Q: What surface of the target does this binder cover?

A: The binder, a nanobody, covers a helix, a neighboring strand and nearby loops of the ubiquitin-like modifier HUB1 from Saccharomycetales.

Q: Here are the sequences, numbered sequentially along each chain rather than by an antibody scheme.

Target: MIEVLVSDRMGQRVIVKCLPEDTVHDFKQVLAAQLKMDVSKISVSRGKNVLRDHITLDDYEIHNGTNLELYYL

Starting nanobody: QVQLQESGGGLVQAGGSLRLSCAASGYTDSIYATGWYRQAPGKEREFVAAIYSDGDILYADSVKGRFTISRDNAKNTVYLQMNSLKPEDTAVYYCAALVQGLVFRHYWGQGTQVTVSS

Predicted starting complex, target first:
Amino acid sequence: MIEVLVSDRMGQRVIVKCLPEDTVHDFKQVLAAQLKMDVSKISVSRGKNVLRDHITLDDYEIHNGTNLELYYL
Amino acid sequence: QVQLQESGGGLVQAGGSLRLSCAASGYTDSIYATGWYRQAPGKEREFVAAIYSDGDILYADSVKGRFTISRDNAKNTVYLQMNSLKPEDTAVYYCAALVQGLVFRHYWGQGTQVTVSS
């Protein structure tokens, strides 16, 4: 189990408890549900790189305590 | 573990209605949200509606005013009432439950086909 921190540019922060083998798709589904939002209305980035759905968190080297950026579409 | 069984799909004329059911079994006390997603051939699975354990409800913009999600807690069943159906609503509809454990996990049903003909 890892904890990933997701911040928007208004300073709101959400912690998502997930597994390294989860895909970005699975991660975004959980994040959207925690925010009570339609998953199609959000994007998750690491720096300038928008994370792609089919890649796993560990393939992106996302670990416990990693910060990701949330963008509203 | 949570198991989900969808029912109620079928063939319907445009303008018609269907009611989908999603019966949950197993460790249902930890369900945080139950929702509906749909996938048309060649398209990505898209969000339709969700009902949260606290009673909050969310709809996708494309179904607002036409679809109604509800829950019968005694039966551990979530319903999707689909009215004013359009051909673009044609898809396999999946029930999904977000279960709170050590991590949050989605459990998915096998899907039920909805076909809307003009």

What kind of evidence is there?

A: Every structure, and every verdict on whether binding rises, falls or holds, is computed rather than measured. Each mutant is built on and compared with the incumbent, the best design so far.

Q: What does L102E do to the nanobody?

A: Leu102, in CDR3, grazes the target's Met1 and Lys17. Predicted affinity is about the same, so the starting design stays. Glutamate is just as loosely engaged, and forms no salt bridge with that lysine.

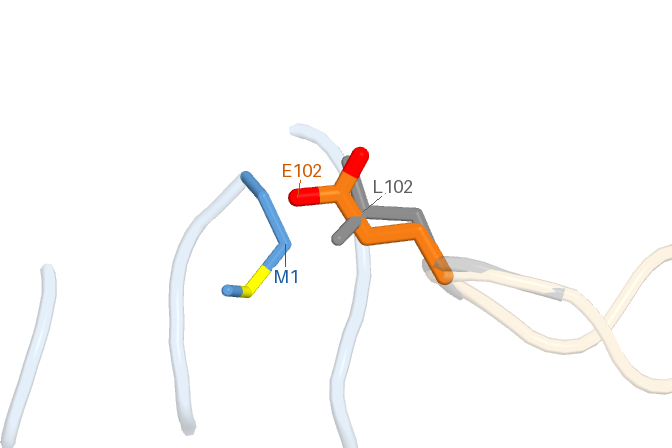
L102E beside target Met1, with the old side chain gray, the new one orange and the target blue. Only one of the repeated predictions is pictured each time, with dashes for its possible hydrogen bonds; the text goes by what most predictions agree on, which may be fewer bonds.

Q: And Y32L?

A: Tyr32, in CDR1, brushes target Ala33, Gln34 and Lys36. The substitution is computed to be neutral and is not kept. Leucine has no lasting contact, while binder Tyr52, Leu98 and Val103 each gain one, which may compensate.

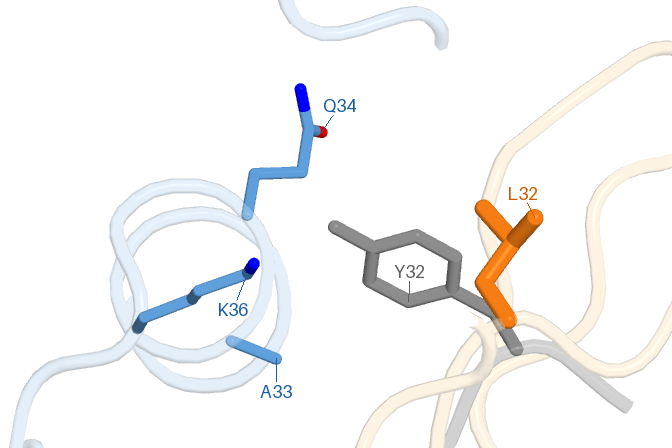
Y32L with target Ala33, Gln34 and Lys36.

Q: How about L98F?

A: Leu98, in CDR3, only just reaches Val30 and Ala33 on the target helix. The substitution is expected to enhance affinity, and this mutant becomes the incumbent. Phe98 rests against Gln29, Val30 and Ala33, and binder Tyr32 settles onto target Ala33 and Gln34. The broad ring probably covers helix surface that leucine leaves open.

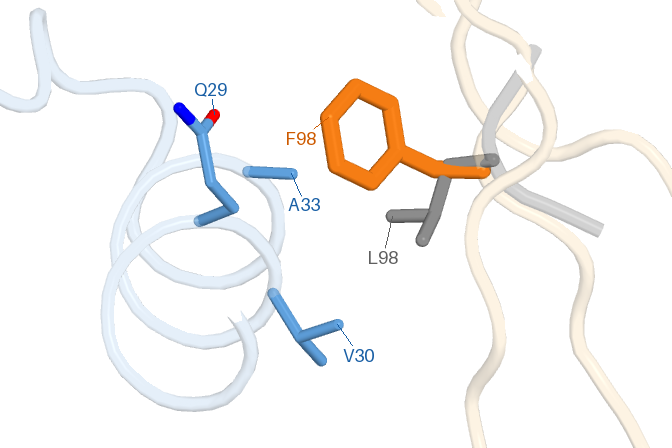
L98F with target Gln29, Val30 and Ala33.

Q: What happens with L58P?

A: Leu58, in CDR2, lies against target Met37. The mutant underperforms badly in silico and is dropped. No reliable bound arrangement emerges. Proline lacks a backbone NH and restricts the chain, so it may distort the strand as well as removing a hydrophobic contact.

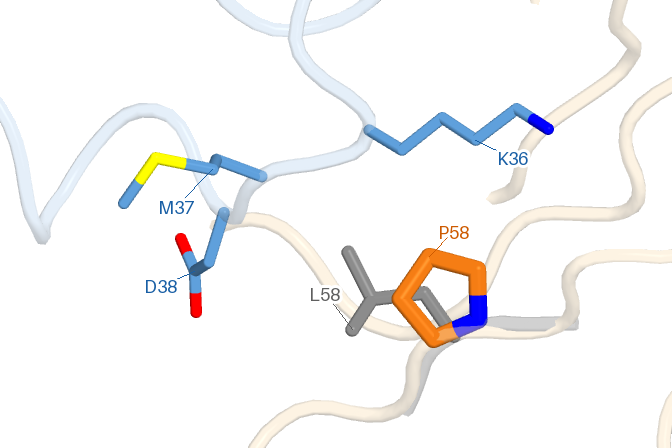
L58P laid onto the earlier design's pose, with target Lys36, Met37 and Asp38.

Q: What about R105V?

A: In the incumbent, CDR3's Arg105 merely skims target Leu19. The modelled interaction gets weaker, so arginine stays. Valine makes glancing contact with target Val30, and binder His106 loses its hydrogen bond to target Asp26. A branched residue may shift the loop, though contacts gained elsewhere leave the cause uncertain.

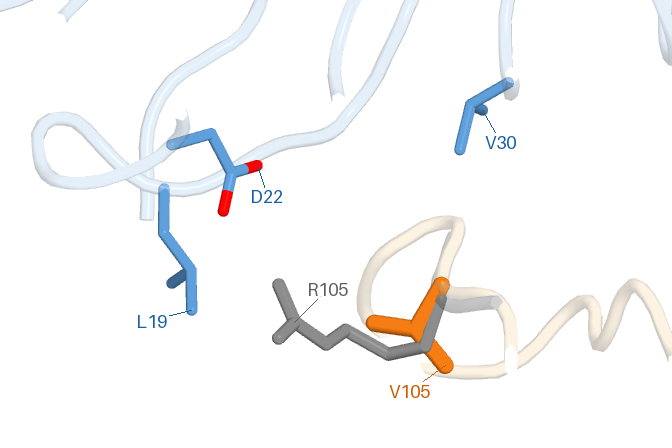
R105V with target Leu19, Asp22 and Val30.

Q: And Y52D?

A: Tyr52, in CDR2, leans on target Lys36. The substitution is predicted to destabilize the complex greatly and is discarded. The mutant cannot be placed with confidence. An acid near a lysine sounds attractive, but binder Asp54 and Asp56 already pair with Lys36 in the starting design. A third probably crowds like charges while sacrificing the ring.

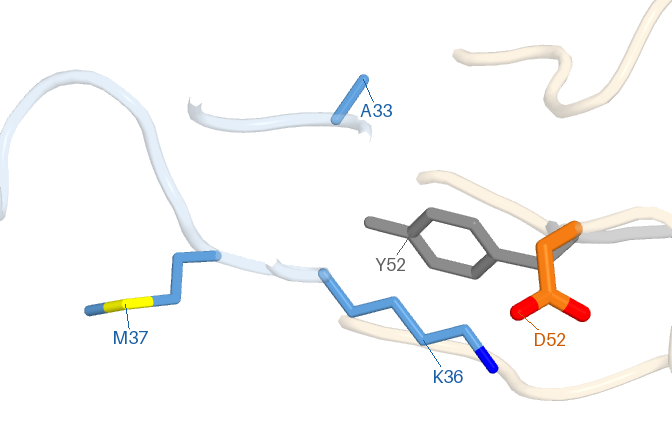
Y52D laid onto the earlier design's pose, with target Ala33, Lys36 and Met37.

Q: What does Y52I do at that position?

A: It replaces the same ring on target Lys36, and is computed to be strongly unfavorable, so Tyr52 remains. Isoleucine still packs against the lysine, so the contacts alone do not explain the loss. Together with the aspartate result, this suggests that tyrosine's shape or hydroxyl matters beyond simple hydrophobicity.

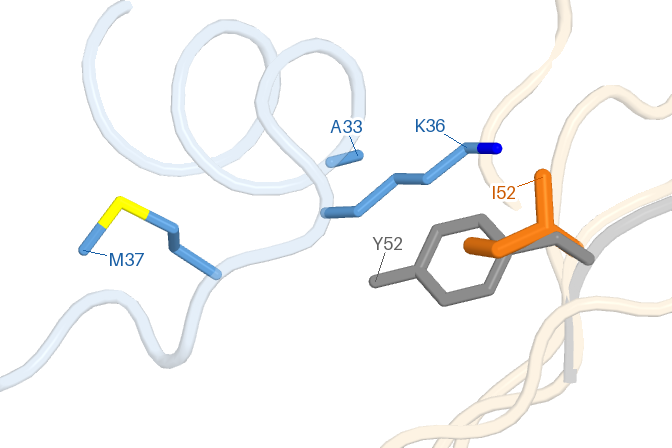
Y52I with target Ala33, Lys36 and Met37.

Q: How does F104Y fare?

A: Phe104, in CDR3, shares a backbone-to-backbone hydrogen bond with target Lys17 and nestles against Lys17, Val30 and Gln34. The modelled interaction gets stronger, and Tyr104 is carried forward. It keeps that bond and the packing on Lys17 and Gln34, though not Val30. Binder Tyr52 gains a hydrogen bond to the target's Ala33 backbone, while binder His106 loses its bond to Asp26. The hydroxyl may suit this partly polar site between strand and helix.

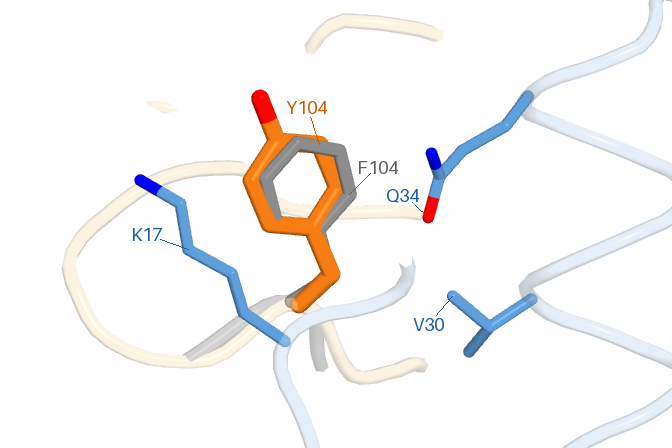
F104Y with target Lys17, Val30 and Gln34.

Q: What about L58I + F98Y + L102E?

A: Leu58 sits on target Met37, Phe98 on Gln29, Val30 and Ala33, and Leu102 now on Met1. The combination is expected to reduce affinity and is not kept. Ile58 holds its contact, but Tyr98 retains only Ala33, and Glu102 just grazes Met1 and Lys17. Thinner packing is a plausible cause, though no single substitution can be blamed.

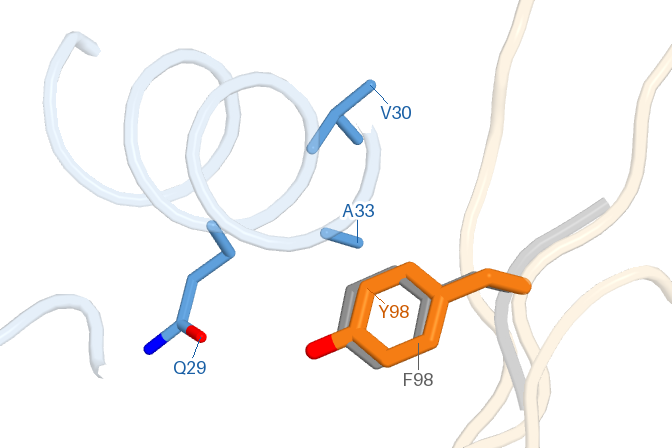
F98Y with target Gln29, Val30 and Ala33.

Q: And F98Y + Q100E + H106F?

A: All are in CDR3. Phe98 covers target Gln29, Val30 and Ala33, Gln100 has no steady partner, and His106 lies on target Asp26 and Gln29. This mutant outperforms the incumbent in silico and replaces it.

Tyr98 packs against Val30 and Ala33, Glu100 brushes target Gln34, and Phe106 spans Gln29, Val30 and Ala33. Binder Tyr104 and Trp108 also gain contact with Val30 and Gln29, respectively. A fuller aromatic cover over the helix may explain the gain, but the credit belongs to the set.

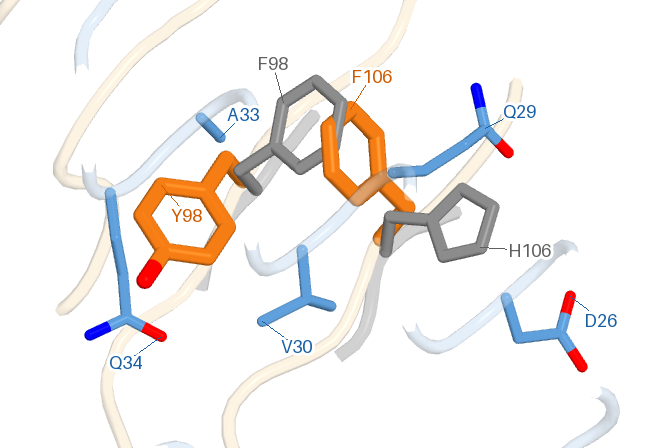
F98Y and H106F with target Asp26, Gln29, Val30, Ala33 and Gln34.

Q: What comes of S53D + L58I + L102E?

A: Ser53, in CDR2, has no stable contact, Leu58 rests on target Met37, and Leu102 skims Met1 and Lys17. Expected affinity hardly moves, and the incumbent stands. Ile58 reaches target Lys36 as well as Met37, but neither new acid finds a firm partner, which may be why the charges add nothing evident.

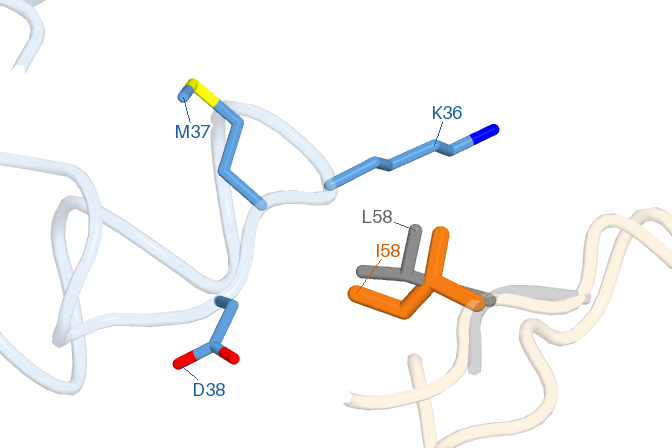
L58I with target Lys36, Met37 and Asp38.

Q: What does L58I do alone?

A: It alters only the side chain on target Met37. The mutant ties with the incumbent in silico and is not adopted. Isoleucine again touches Lys36 and Met37, and binder Tyr52 adds packing on target Ala33. The two similar hydrophobic residues seem interchangeable here, so extra contacts need not mean tighter predicted binding.

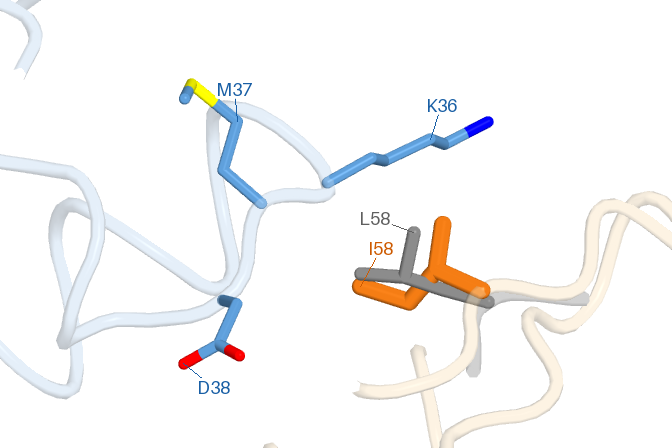
L58I beside target Lys36, Met37 and Asp38.

Q: And T28I + L58I + L102E?

A: Thr28, in CDR1, makes no steady contact, while Leu58 meets target Met37 and Leu102 grazes Met1 and Lys17. The modelled interaction is essentially unchanged, so none is kept. Ile28 stays unengaged, Ile58 packs on target Lys36 instead, and Glu102 remains peripheral. Added hydrophobicity presumably offers little where it meets no target surface.

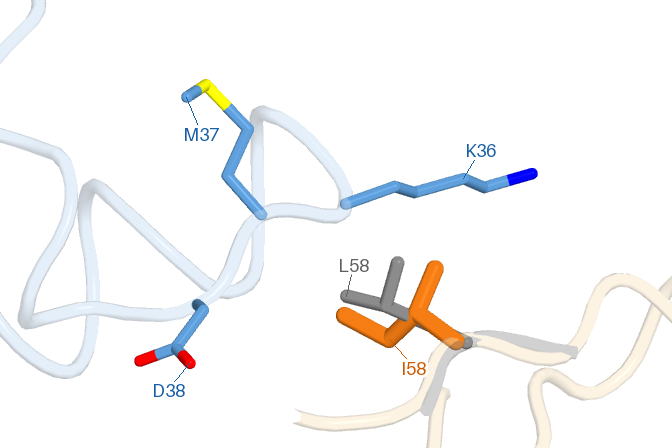
L58I near target Lys36, Met37 and Asp38.

Q: How does L102E alone behave in this incumbent?

A: Leu102 still only brushes target Met1 and Lys17. The substitution is again computed to be neutral and is left out. Glutamate makes the same faint contacts, suggesting that the changes around it have not drawn this position into the interface.

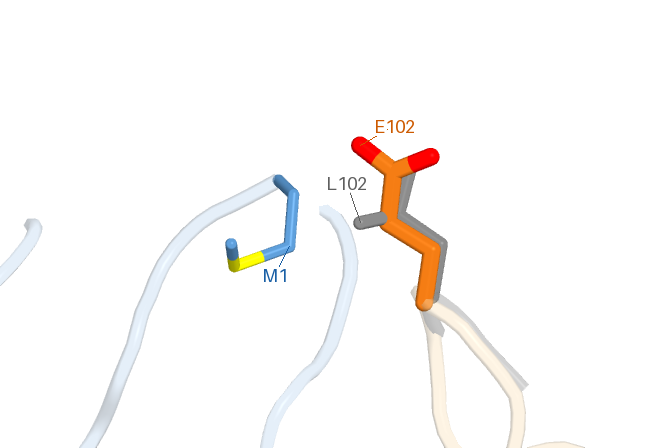
L102E with target Met1.

Q: What about Y52D + Y98H + Y104T?

A: Tyr52 bonds to the target's Ala33 backbone and leans on Lys36. Tyr98 covers Val30 and Ala33, and Tyr104 bonds to the Lys17 backbone while packing on Lys17, Val30 and Gln34. The set is expected to reduce affinity sharply and is rejected. No dependable pose is found. Shrinking three large rings probably strips away much of the packing, although Y52D alone was already very unfavorable in an earlier incumbent.

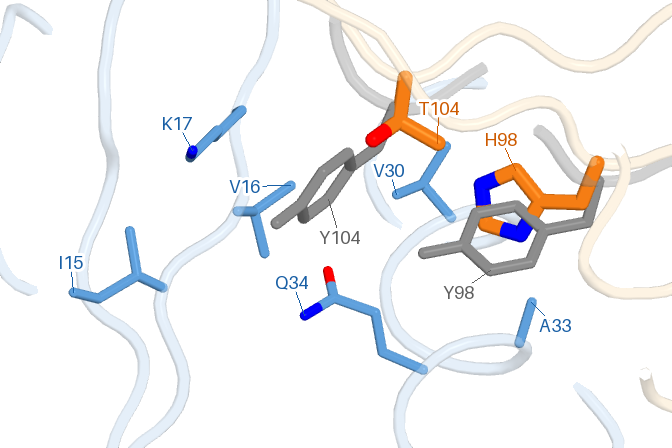
Y104T and Y98H laid onto the earlier design's pose, with target Ile15, Val16, Lys17, Val30, Ala33 and Gln34.

Q: And Y52V + Y104P + R105E?

A: Tyr52 engages target Ala33 and Lys36, Tyr104 engages Lys17, Val30 and Gln34, and Arg105 lightly touches Val30. The modelled interaction gets far weaker, and the incumbent stays. The mutant's placement is too uncertain to assign contacts. Proline could disrupt the backbone pairing with Lys17, and valine removes the ring at binder position 52, but their effects cannot be separated from glutamate's.

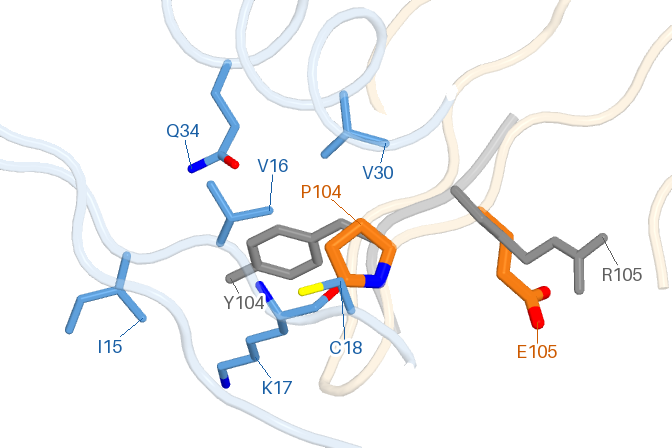
Y104P and R105E laid onto the earlier design's pose, with target Ile15, Val16, Lys17, Cys18, Val30 and Gln34.

Q: What does L102D do?

A: Leu102 has only its slight contact with target Met1 and Lys17. Predicted affinity holds level, and leucine is retained. Aspartate grazes the same pair. Like glutamate, it seems too loosely placed to exploit the lysine's charge.

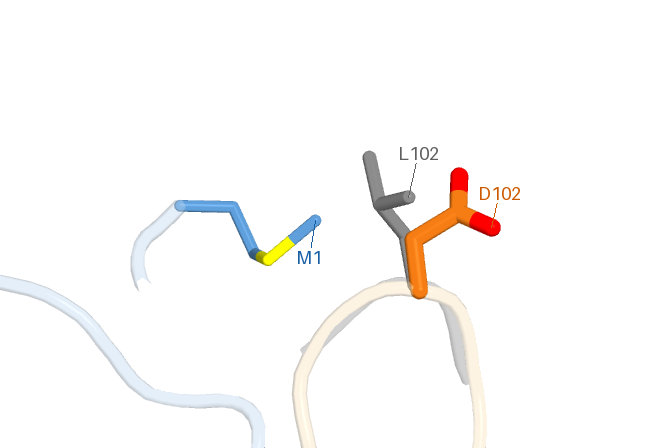
L102D with target Met1.

Q: How about Y98L + V103S + R105K?

A: Tyr98 lies on target Val30 and Ala33, Val103 in CDR3 fits against Met1, Cys18 and Leu19, and Arg105 skims Val30. The set is predicted to destabilize the complex severely and is dropped.

Leu98 scarcely reaches the helix, Ser103 contacts target Lys17 and Cys18 but loses Met1 and Leu19, and Lys105 has no steady partner. Binder Tyr52 loses its hydrogen bond, and Tyr104 and Trp108 lose some packing. Reduced nonpolar cover at two patches is a likely reason, though each substitution's share is unknown.

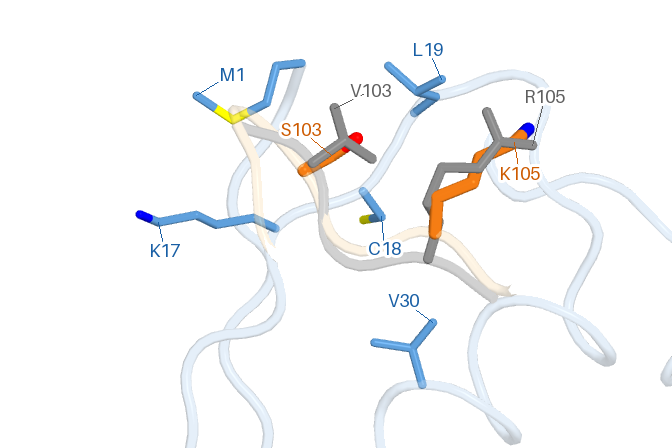
V103S and R105K with target Met1, Lys17, Cys18, Leu19 and Val30.

Q: Which design is best overall?

A: The one carrying L98Y + Q100E + F104Y + H106F. It far outperforms the starting nanobody in silico and has a confidently predicted interface, though whether it really binds is unknown.

Final nanobody: QVQLQESGGGLVQAGGSLRLSCAASGYTDSIYATGWYRQAPGKEREFVAAIYSDGDILYADSVKGRFTISRDNAKNTVYLQMNSLKPEDTAVYYCAAYVEGLVYRFYWGQGTQVTVSS

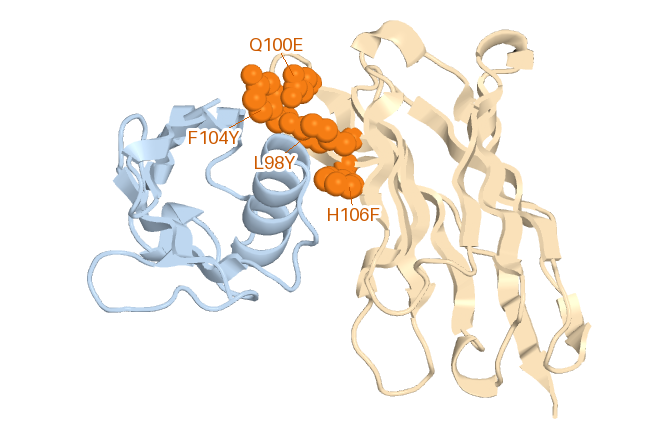
The whole final complex, with the target pale blue, the binder pale orange and side chains that differ from the start as orange spheres.

Q: What does this target want from a binder?

A: The predictions favor aromatic cover over the target helix at Gln29, Val30, Ala33 and Gln34, supplied by binder Tyr98, Tyr104, Phe106 and framework Trp108. Phenylalanine is favored over leucine at 98, while tyrosine there is supported only in combination. Tyrosine is favored at 104, whose backbone pairs with target Lys17. Beside it, nonpolar Val103 fits target Met1, Cys18 and Leu19.

In CDR2, they favor tyrosine at 52 against target Ala33 and Lys36, and leucine or isoleucine at 58 near Met37. Binder Asp54 and Asp56 form modelled salt bridges with target Lys36, as Asp61 does with Lys41, and binder Phe47 rests on target Asp38, though no mutant probes these.

The predictions argue against replacing Tyr52, putting proline at 58 or valine at 105, or shrinking several CDR3 contact residues together. They show no benefit from an acid at the peripheral position 102.